# Shaping a Minibinder for a Mycolicibacterium Anti-Sigma Factor Antagonist

The starting design is a helical minibinder of 78 residues that lies across a patch of helices and loops on its target, an anti-sigma factor antagonist from Mycolicibacterium.

Target sequence: MTTLSAPELPIPMALPHSGLASPPWVGHAARFTGRVLRSSVAVISAEGDIDASNADALTEYTLGRVNGCRGLVLDLGDLNFFSADGFSALHRISVNCARFGTGWAIVPGSAASRVLRICDPQDSLPLADTVEAALRKLTASSPEPG

Starting binder: MSEKEANLMKNIMIMGAIELAEAYPELAEEVAEEAAKGMLAKFTKKQILRQVERLWPRLTPKERKFVRLFRKAVKEAN

Structure prediction before any mutation:
């Protein structure tokens, strides 16, 4: 697999592990934001259009914030467009989550759902209807003291 | 490359061709031929056609119209 260079990364390349919210990534066609909840679940959201110009950036933004977390919610529900290159980003995220034992779920929205119908016909990616449903799935399986 | 990764790559390439043919409908046959050529550089005809069969039930009628052109181009290539 050959990876093309991302056109641009957010200024904070190395996450300091200090904040509940991460600086946004802002590109020409899309914006990514992220937070890490007290449950140690990262919630990454994307708005706008995902295509070849920014799919690698989505992967890098997400993976840069999931390190050290026990879970990830990738919220794609507000996207207007999601290409086959976006699916390649989801696949890379999936491989890394499996490698590090990070539970995750995707809220695909209508744009990503179309691409998933074709690119993931065996329904191998973990989907949720809403961010709340994704969080319940990830936090409900966590052992709680008392 | 694992079989799972190969199947994903084929799906990604087919979806990209569908997207391109939708953007340029008058070029759909050329898109199908170029997509077939690109996929045949990496996969056999049998592998590609099997993947089309797996995807077929999930395609809309418009997507199937293009995929028929793509499938024909794969079958007719050397």
């Amino acid at each position: 697999m050959t990876t093309l260079s991302a056109p641009e990364l957010p200024i904070p390349m190395a996450l300091p592990h200090s904040g509940l919210a991460s600086p946004p990534w802002v590109g020409h066609a899309a914006r990514f934001t992220g937070r890490v909840l007290r449950s140690s679940v990262a919630v990454i959201s994307a708005e706008g259009d995902i295509d070849a110009s920014n799919a690698d950036a989505l992967t890098e933004y997400t993976l840069g914030r999931v390190n050290g977390c026990r879970g990830l919610v990738l919220d794609l529900g507000d996207l207007n467009f999601f290409s086959a290159d976006g699916f390649s980003a989801l696949h890379r995220i999936s491989v890394n989550c499996a490698r590090f034992g990070t539970g995750w779920a995707i809220v695909p929205g209508s744009a990503a759902s179309r691409v998933l119908r074709i690119c993931d016909p065996q329904d191998s990616l973990p989907l949720a209807d809403t961010v709340e449903a994704a969080l319940r799935k990830l936090t409900a399986s966590s052992p709680e003291p008392g | 490359m694992s079989e799972k990764e190969a199947n994903l790559m084929k799906n990604i390439m087919i979806m990209g061709a569908i997207e391109l043919a939708e953007a340029y409908p008058e070029l759909a046959e050329e898109v199908a031929e170029e997509a077939a050529k690109g996929m045949l550089a990496k996969f056999t005809k049998k592998q590609i056609l099997r993947q089309v069969e797996r995807l077929w039930p999930r395609l809309t009628p418009k997507e199937r119209k293009f995929v028929r052109l793509f499938r024909k181009a794969v079958k007719e290539a050397n």

All structures and outcomes here come from computational predictions of the interface, not from measurements.

Along binder helix 1, L8, I12 and M15 cover a largely nonpolar target surface that includes A84, F87, I118 and C119. The binder's E22 and E63 pair with target arginines, while its L55, R58 and L59 meet the target between R117 and D123. Each variant makes one substitution in the incumbent, the best design so far, and replaces it only by ranking higher.

## The nonpolar patch and its rim

L55V shortens a leucine in binder helix 3 that rests against target I118 and P121. For this variant, the predicted binding affinity declines. No reliable bound arrangement emerges, but valine may be too short to fill the same space.

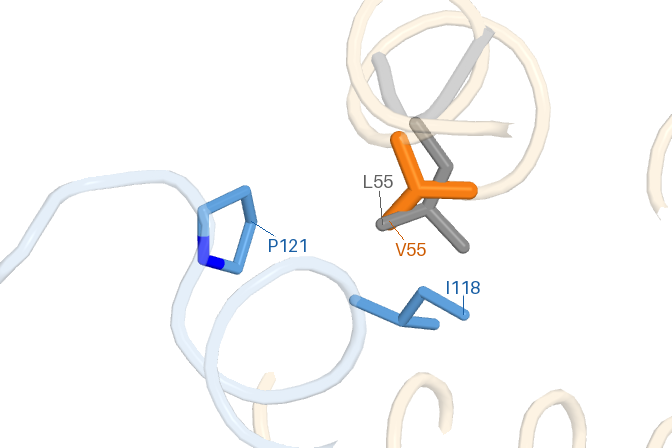
L55V beside target I118 and P121, with the old side chain in gray, the new one in orange and target residues in blue. Here and below, any dashes link polar atoms that lie close in one sampled model; the text counts only contacts that most of the models share.

M15V replaces a helix 1 methionine nestled among target A84, R114, V115, I118 and C119. Think of M15V as a predicted downgrade to binding. The binder's placement becomes uncertain, plausibly because a short side chain cannot span this patch.

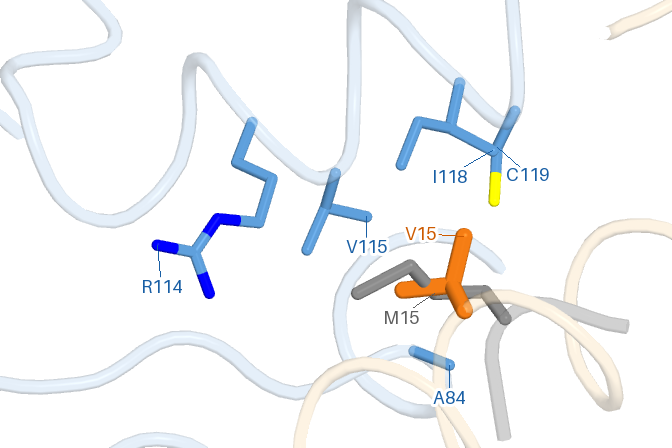
M15V among target A84, R114, V115, I118 and C119.

E5M changes a helix 1 glutamate that only grazes target H91. Modeling suggests that, upon E5M, the binder loses affinity for the target. There is no dependable pose, and so faint an original contact does not explain the loss.

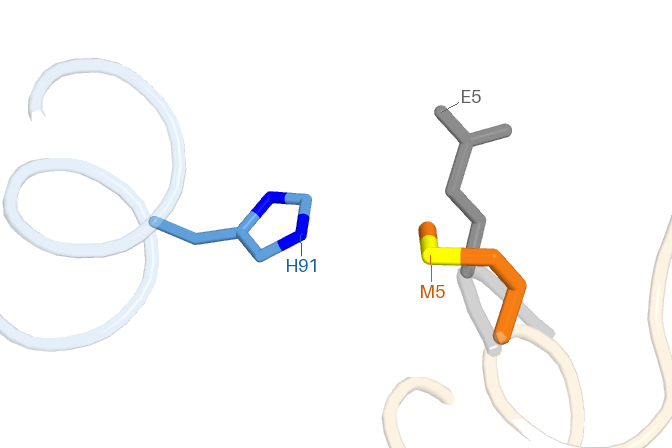
E5M near target H91.

L59E puts an acid in place of a binder loop leucine that leans on target I118. Here the predicted affinity falls sharply. The complex is poorly defined, but a likely cost is stripping water from a charged group beside a hydrocarbon side chain.

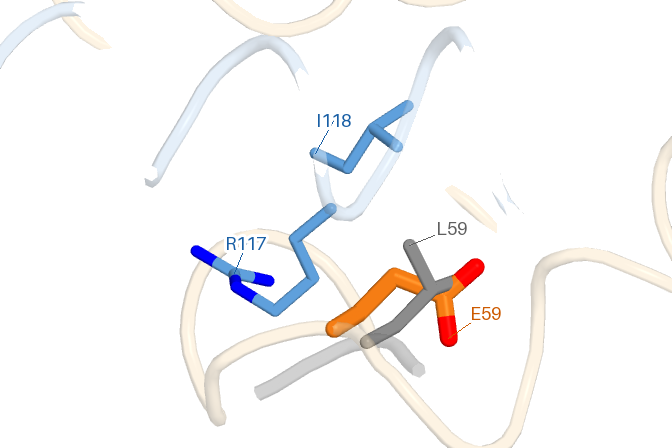
L59E overlaid on the incumbent's pose, with target R117 and I118.

E63Q neutralizes the helix 4 glutamate that forms salt bridges with target R114 and R117. This counts as a major downgrade to modeled binding. The new contacts are uncertain, but because glutamine keeps roughly the same shape, the missing charge is the probable cause.

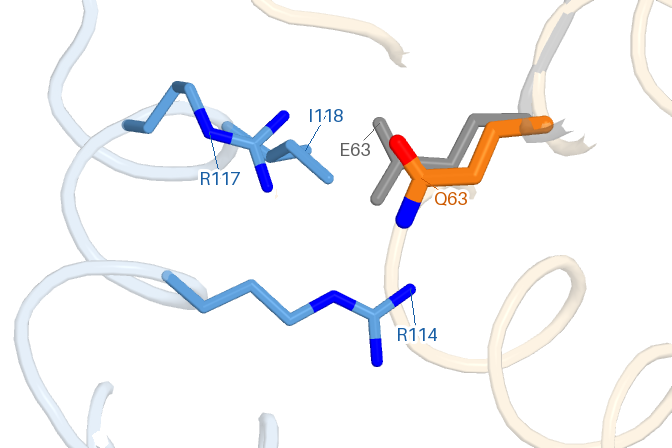
E63Q overlaid on the incumbent's pose, with target R114, R117 and I118.

L55Y brings an aromatic ring to the binder position that meets target I118 and P121. Modeling suggests that the binder loses much of its affinity and has no clear placement. Taken with valine, tyrosine implies a space suited to leucine's size and shape.

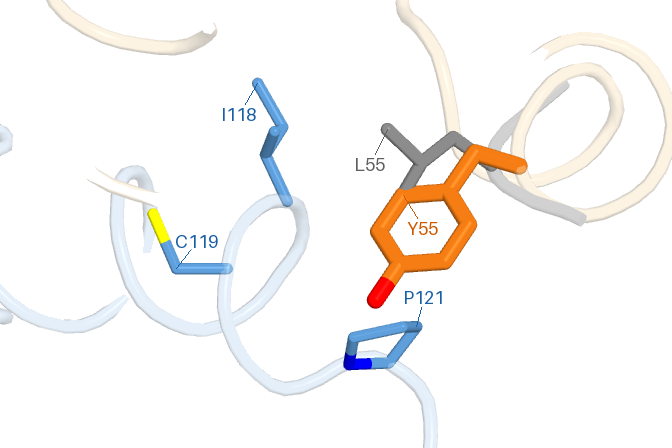
L55Y overlaid on the incumbent's pose, with target I118, C119 and P121.

N11G removes a helix 1 side chain that touches target C119 and hydrogen-bonds to its backbone. For the N11G variant, computed affinity drops steeply. No trustworthy pose results; glycine may both forfeit those contacts and loosen the helix.

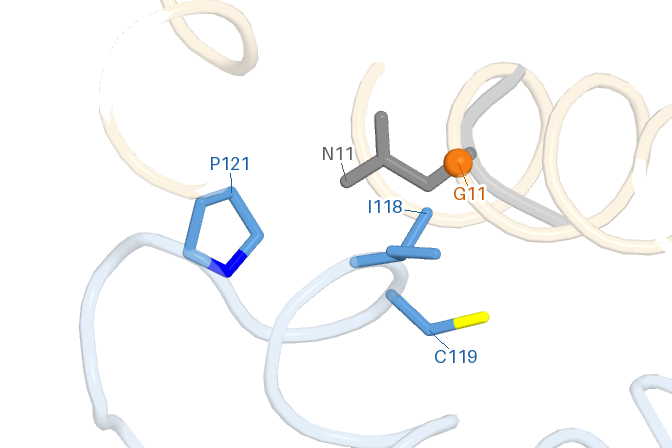
N11G beside target I118, C119 and P121.

I18R replaces a helix 1 isoleucine that brushes target R114 and I118. Think of it as a severe downgrade to predicted binding. The geometry is unresolved, though repulsion between the new arginine and target R114 is a reasonable guess. The starting design remains the incumbent.

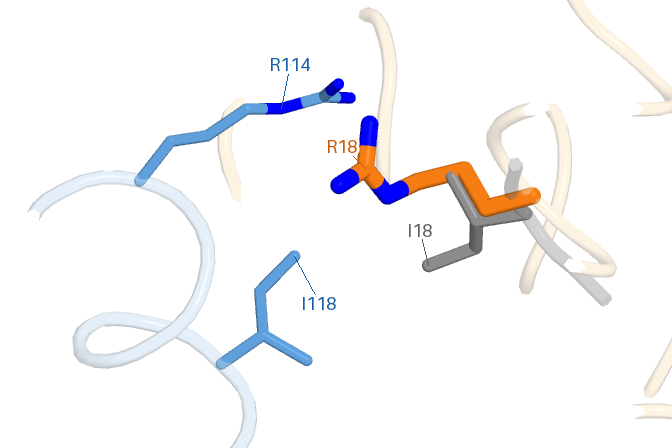
I18R overlaid on the incumbent's pose, with target R114 and I118.

## Around the target's F81–S83 loop, and an outlying binder loop

E19Q converts an acid to an amide in helix 1, where the glutamate touches target S83 and hydrogen-bonds to the backbone of A84. Modeling suggests that, upon E19Q, the binder gains a great deal of affinity. Glutamine keeps those contacts, lies against target F81 and adds a hydrogen bond to the backbone of F82. An amide can donate as well as accept hydrogen bonds, which probably suits this stretch of backbone better than a carboxylate does. This variant becomes the incumbent.

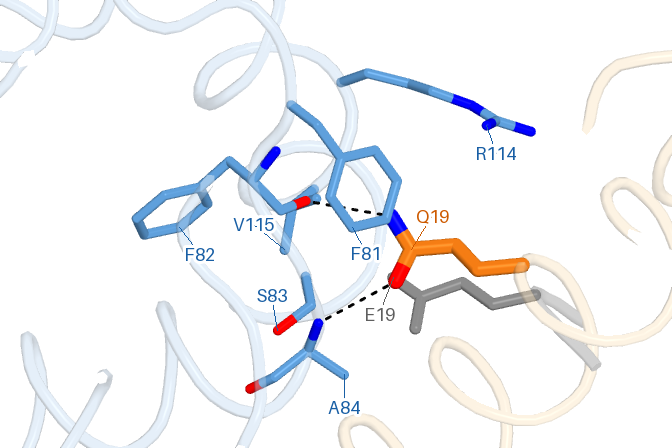
E19Q with target F81, F82, S83, A84, R114 and V115.

L27K replaces a binder loop leucine that has no lasting contact with the target. For the L27K variant, predicted affinity improves. Lysine makes no steady contact either, so the interface offers no explanation, although a charged residue may suit an exposed loop. K27 joins Q19 in the incumbent.

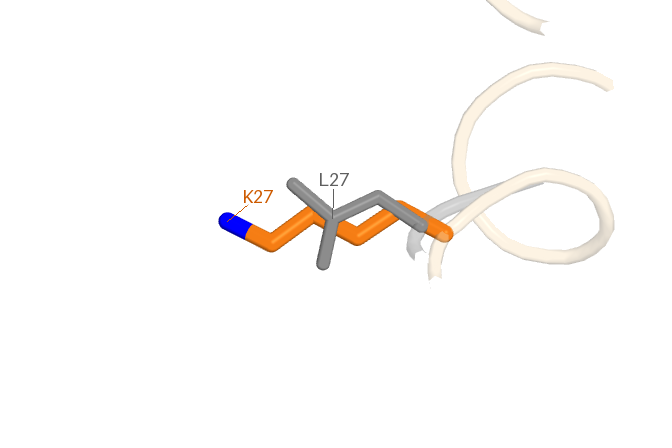
L27K, with no target residue near enough to draw.

G16L adds a bulky side chain to helix 1 where glycine just skims target A84. The result is a downgrade to modeled binding. Leucine reaches target A84 and D85, but it may crowd the interface or shield the aspartate from water. Added contact is not always useful contact.

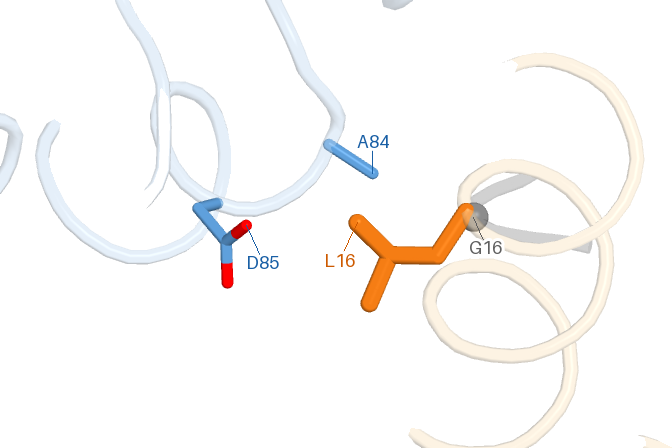
G16L beside target A84 and D85.

M15A trims the binder methionine that spans target A84, R114, V115, I118 and C119. Modeling suggests that the binder loses affinity. Alanine reaches only I118, supporting the inference from valine that this position needs length.

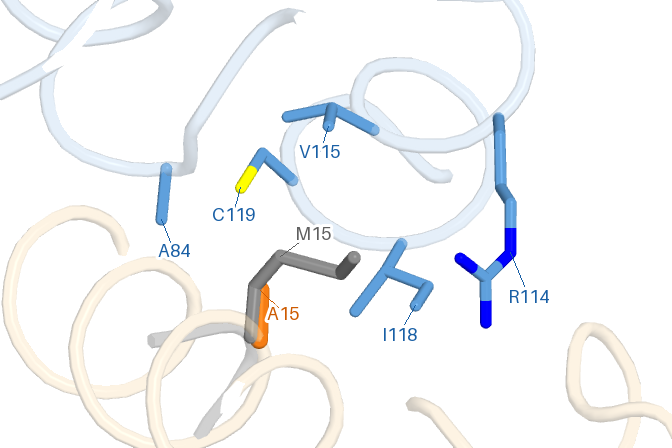
M15A among target A84, R114, V115, I118 and C119.

G16A adds a methyl group to the binder glycine near target A84. For this variant, predicted affinity holds steady, and the incumbent keeps glycine. Alanine likewise only skims A84, so the position appears to accept a small residue more readily than a large one.

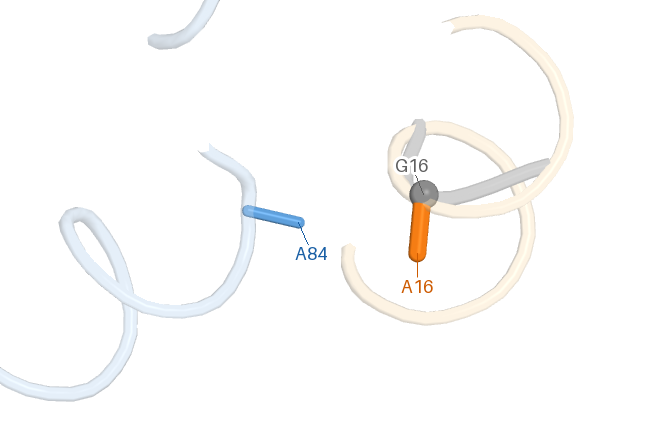
G16A beside target A84.

Q19T shortens the binder glutamine that touches target F81 and S83 and bonds to the backbone of F82 and A84. Think of Q19T as a large predicted downgrade. The binder cannot be placed reliably; threonine is polar, but probably lacks the reach to make the same hydrogen bonds.

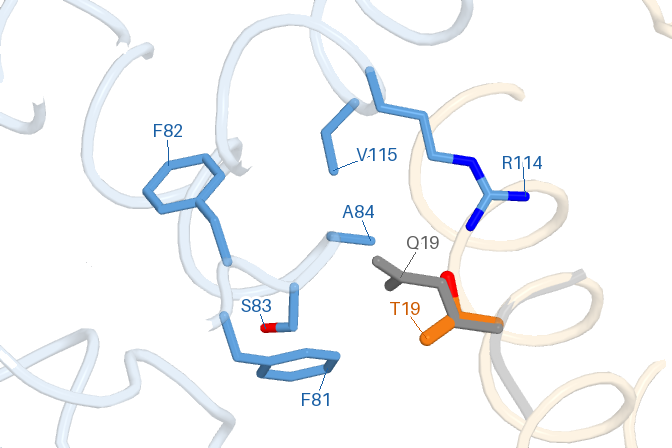
Q19T with target F81, F82, S83, A84, R114 and V115.

## The target's R117–D123 segment and F87 face

R58E reverses a charge in binder helix 3. The arginine lies along target R117 and P121, makes backbone-mediated hydrogen bonds with them and forms a salt bridge with D123. Modeling suggests a heavy loss of affinity. Glutamate pairs with target R117 instead, while binder E63 loses its bridge to that residue, E22 its bridge to target R114, and L59 its contact with target I118. The new acid may compete for R117 and disturb the surrounding network.

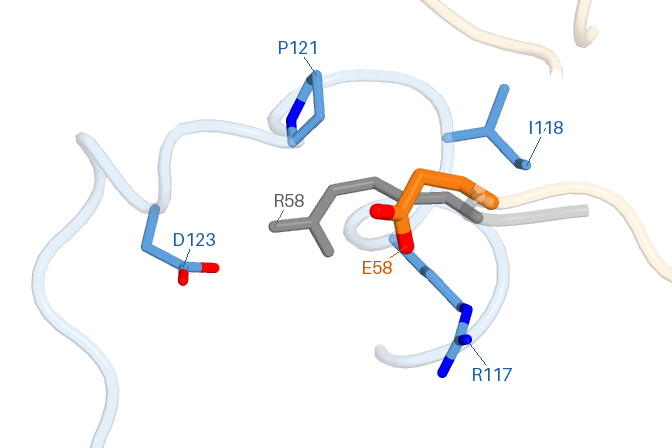
R58E with target R117, I118, P121 and D123.

I12V shortens a helix 1 isoleucine that, in the incumbent, rests on target F87. For the I12V variant, computed affinity is about unchanged, and isoleucine stays. Valine touches target A84 and F87, suggesting that either beta-branched side chain fits.

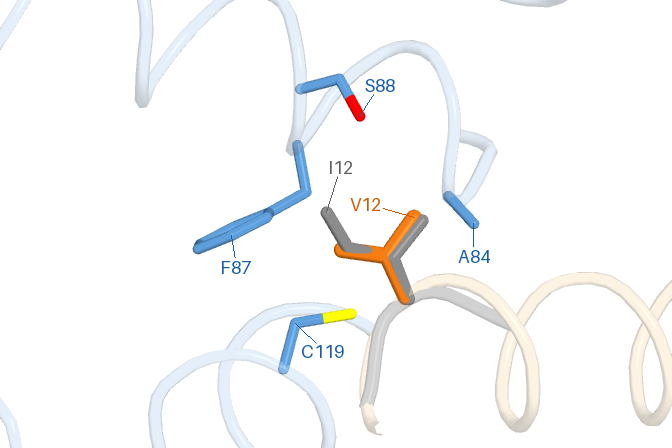
I12V with target A84, F87, S88 and C119.

L59F enlarges the binder loop residue that leans on target I118. Think of L59F as a predicted upgrade to binding. Phenylalanine has the same partner, and its flat ring may cover that isoleucine more fully. F59 is carried forward with Q19 and K27.

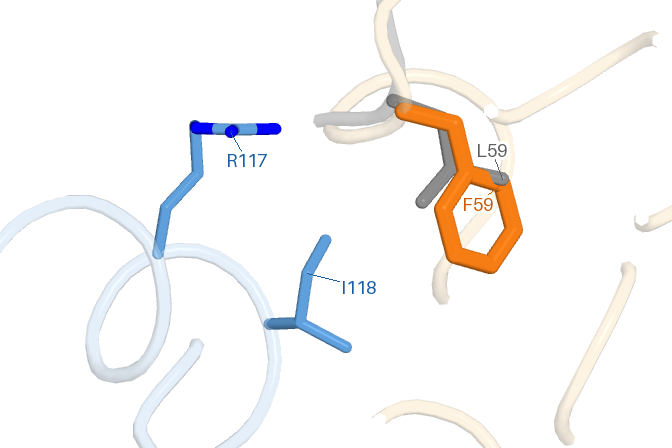
L59F beside target R117 and I118.

I12L moves the branch point of the binder isoleucine, which now touches target A84 and F87. Modeling suggests that, upon I12L, the binder loses affinity. Leucine keeps these partners and reaches target C119, and binder N11 gains a hydrogen bond to the backbone of target I118. However, binder N11, M15 and Q19 lose their packing against target C119, A84 and S83, respectively. The altered shape probably nudges helix 1 out of its best fit.

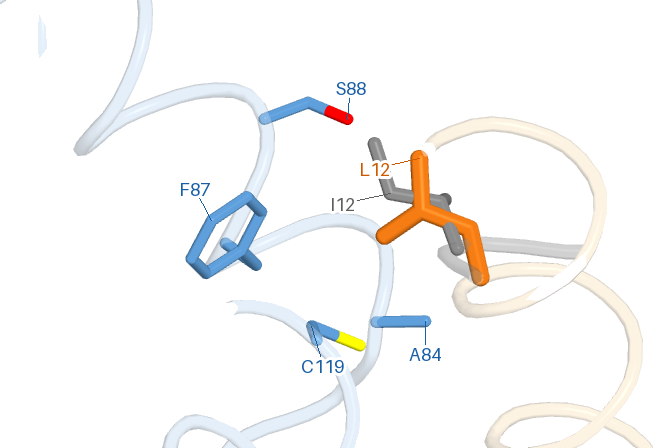
I12L with target A84, F87, S88 and C119.

F59W further enlarges the binder ring that sits on target I118. For the F59W variant, predicted affinity declines greatly. Tryptophan still meets I118, but binder N11 no longer rests against target C119, hinting that the extra bulk displaces neighboring parts of the interface.

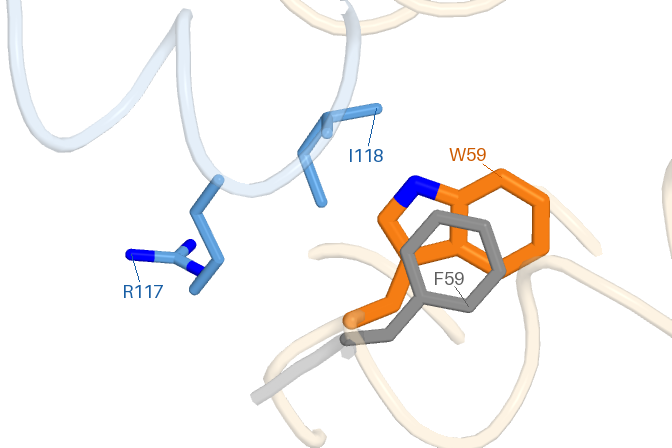
F59W beside target R117 and I118.

## The whole interface

The best design overall carries E19Q, L27K and L59F. It ranks far above the start in predicted binding, and its interface is modeled with confidence.

Final binder: MSEKEANLMKNIMIMGAIQLAEAYPEKAEEVAEEAAKGMLAKFTKKQILRQVERLWPRFTPKERKFVRLFRKAVKEAN

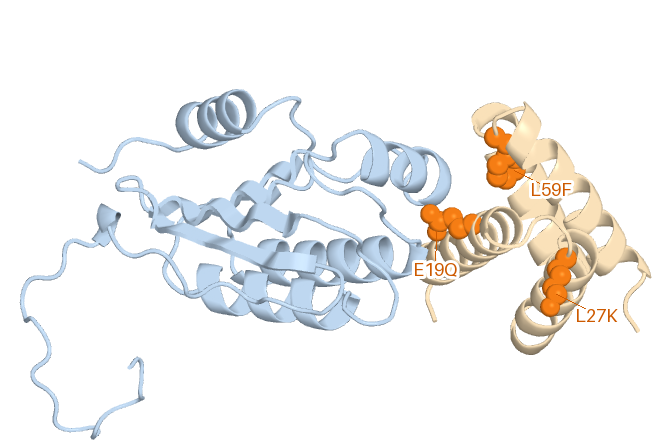
The final complex, with the target in pale blue, the binder in pale orange and the side chains that differ from the start as orange spheres.

Over this target's nonpolar patch, the predictions favor closely fitted binder side chains: a long methionine at 15, isoleucine or valine at 12, leucine at 55 and phenylalanine at 59. Beside the target backbone they favor amides, with glutamine at 19 reaching F82 and A84, and asparagine at 11 lying against C119. At the charged rim they favor glutamate at 63 for target R114 and R117, and arginine at 58 for target P121 and D123. Binder L8 and E22 also make contacts, although no variant tests them. Glutamate at 5 and lysine at 27 are preferred for reasons the contacts leave open.

The predictions disfavor shortening binder positions 11, 15, 19 or 55, and placing leucine at 12 or 16, tyrosine at 55 or tryptophan at 59. They also weigh against an acid at 19, 58 or 59, an arginine at 18, and loss of the negative charge at 63.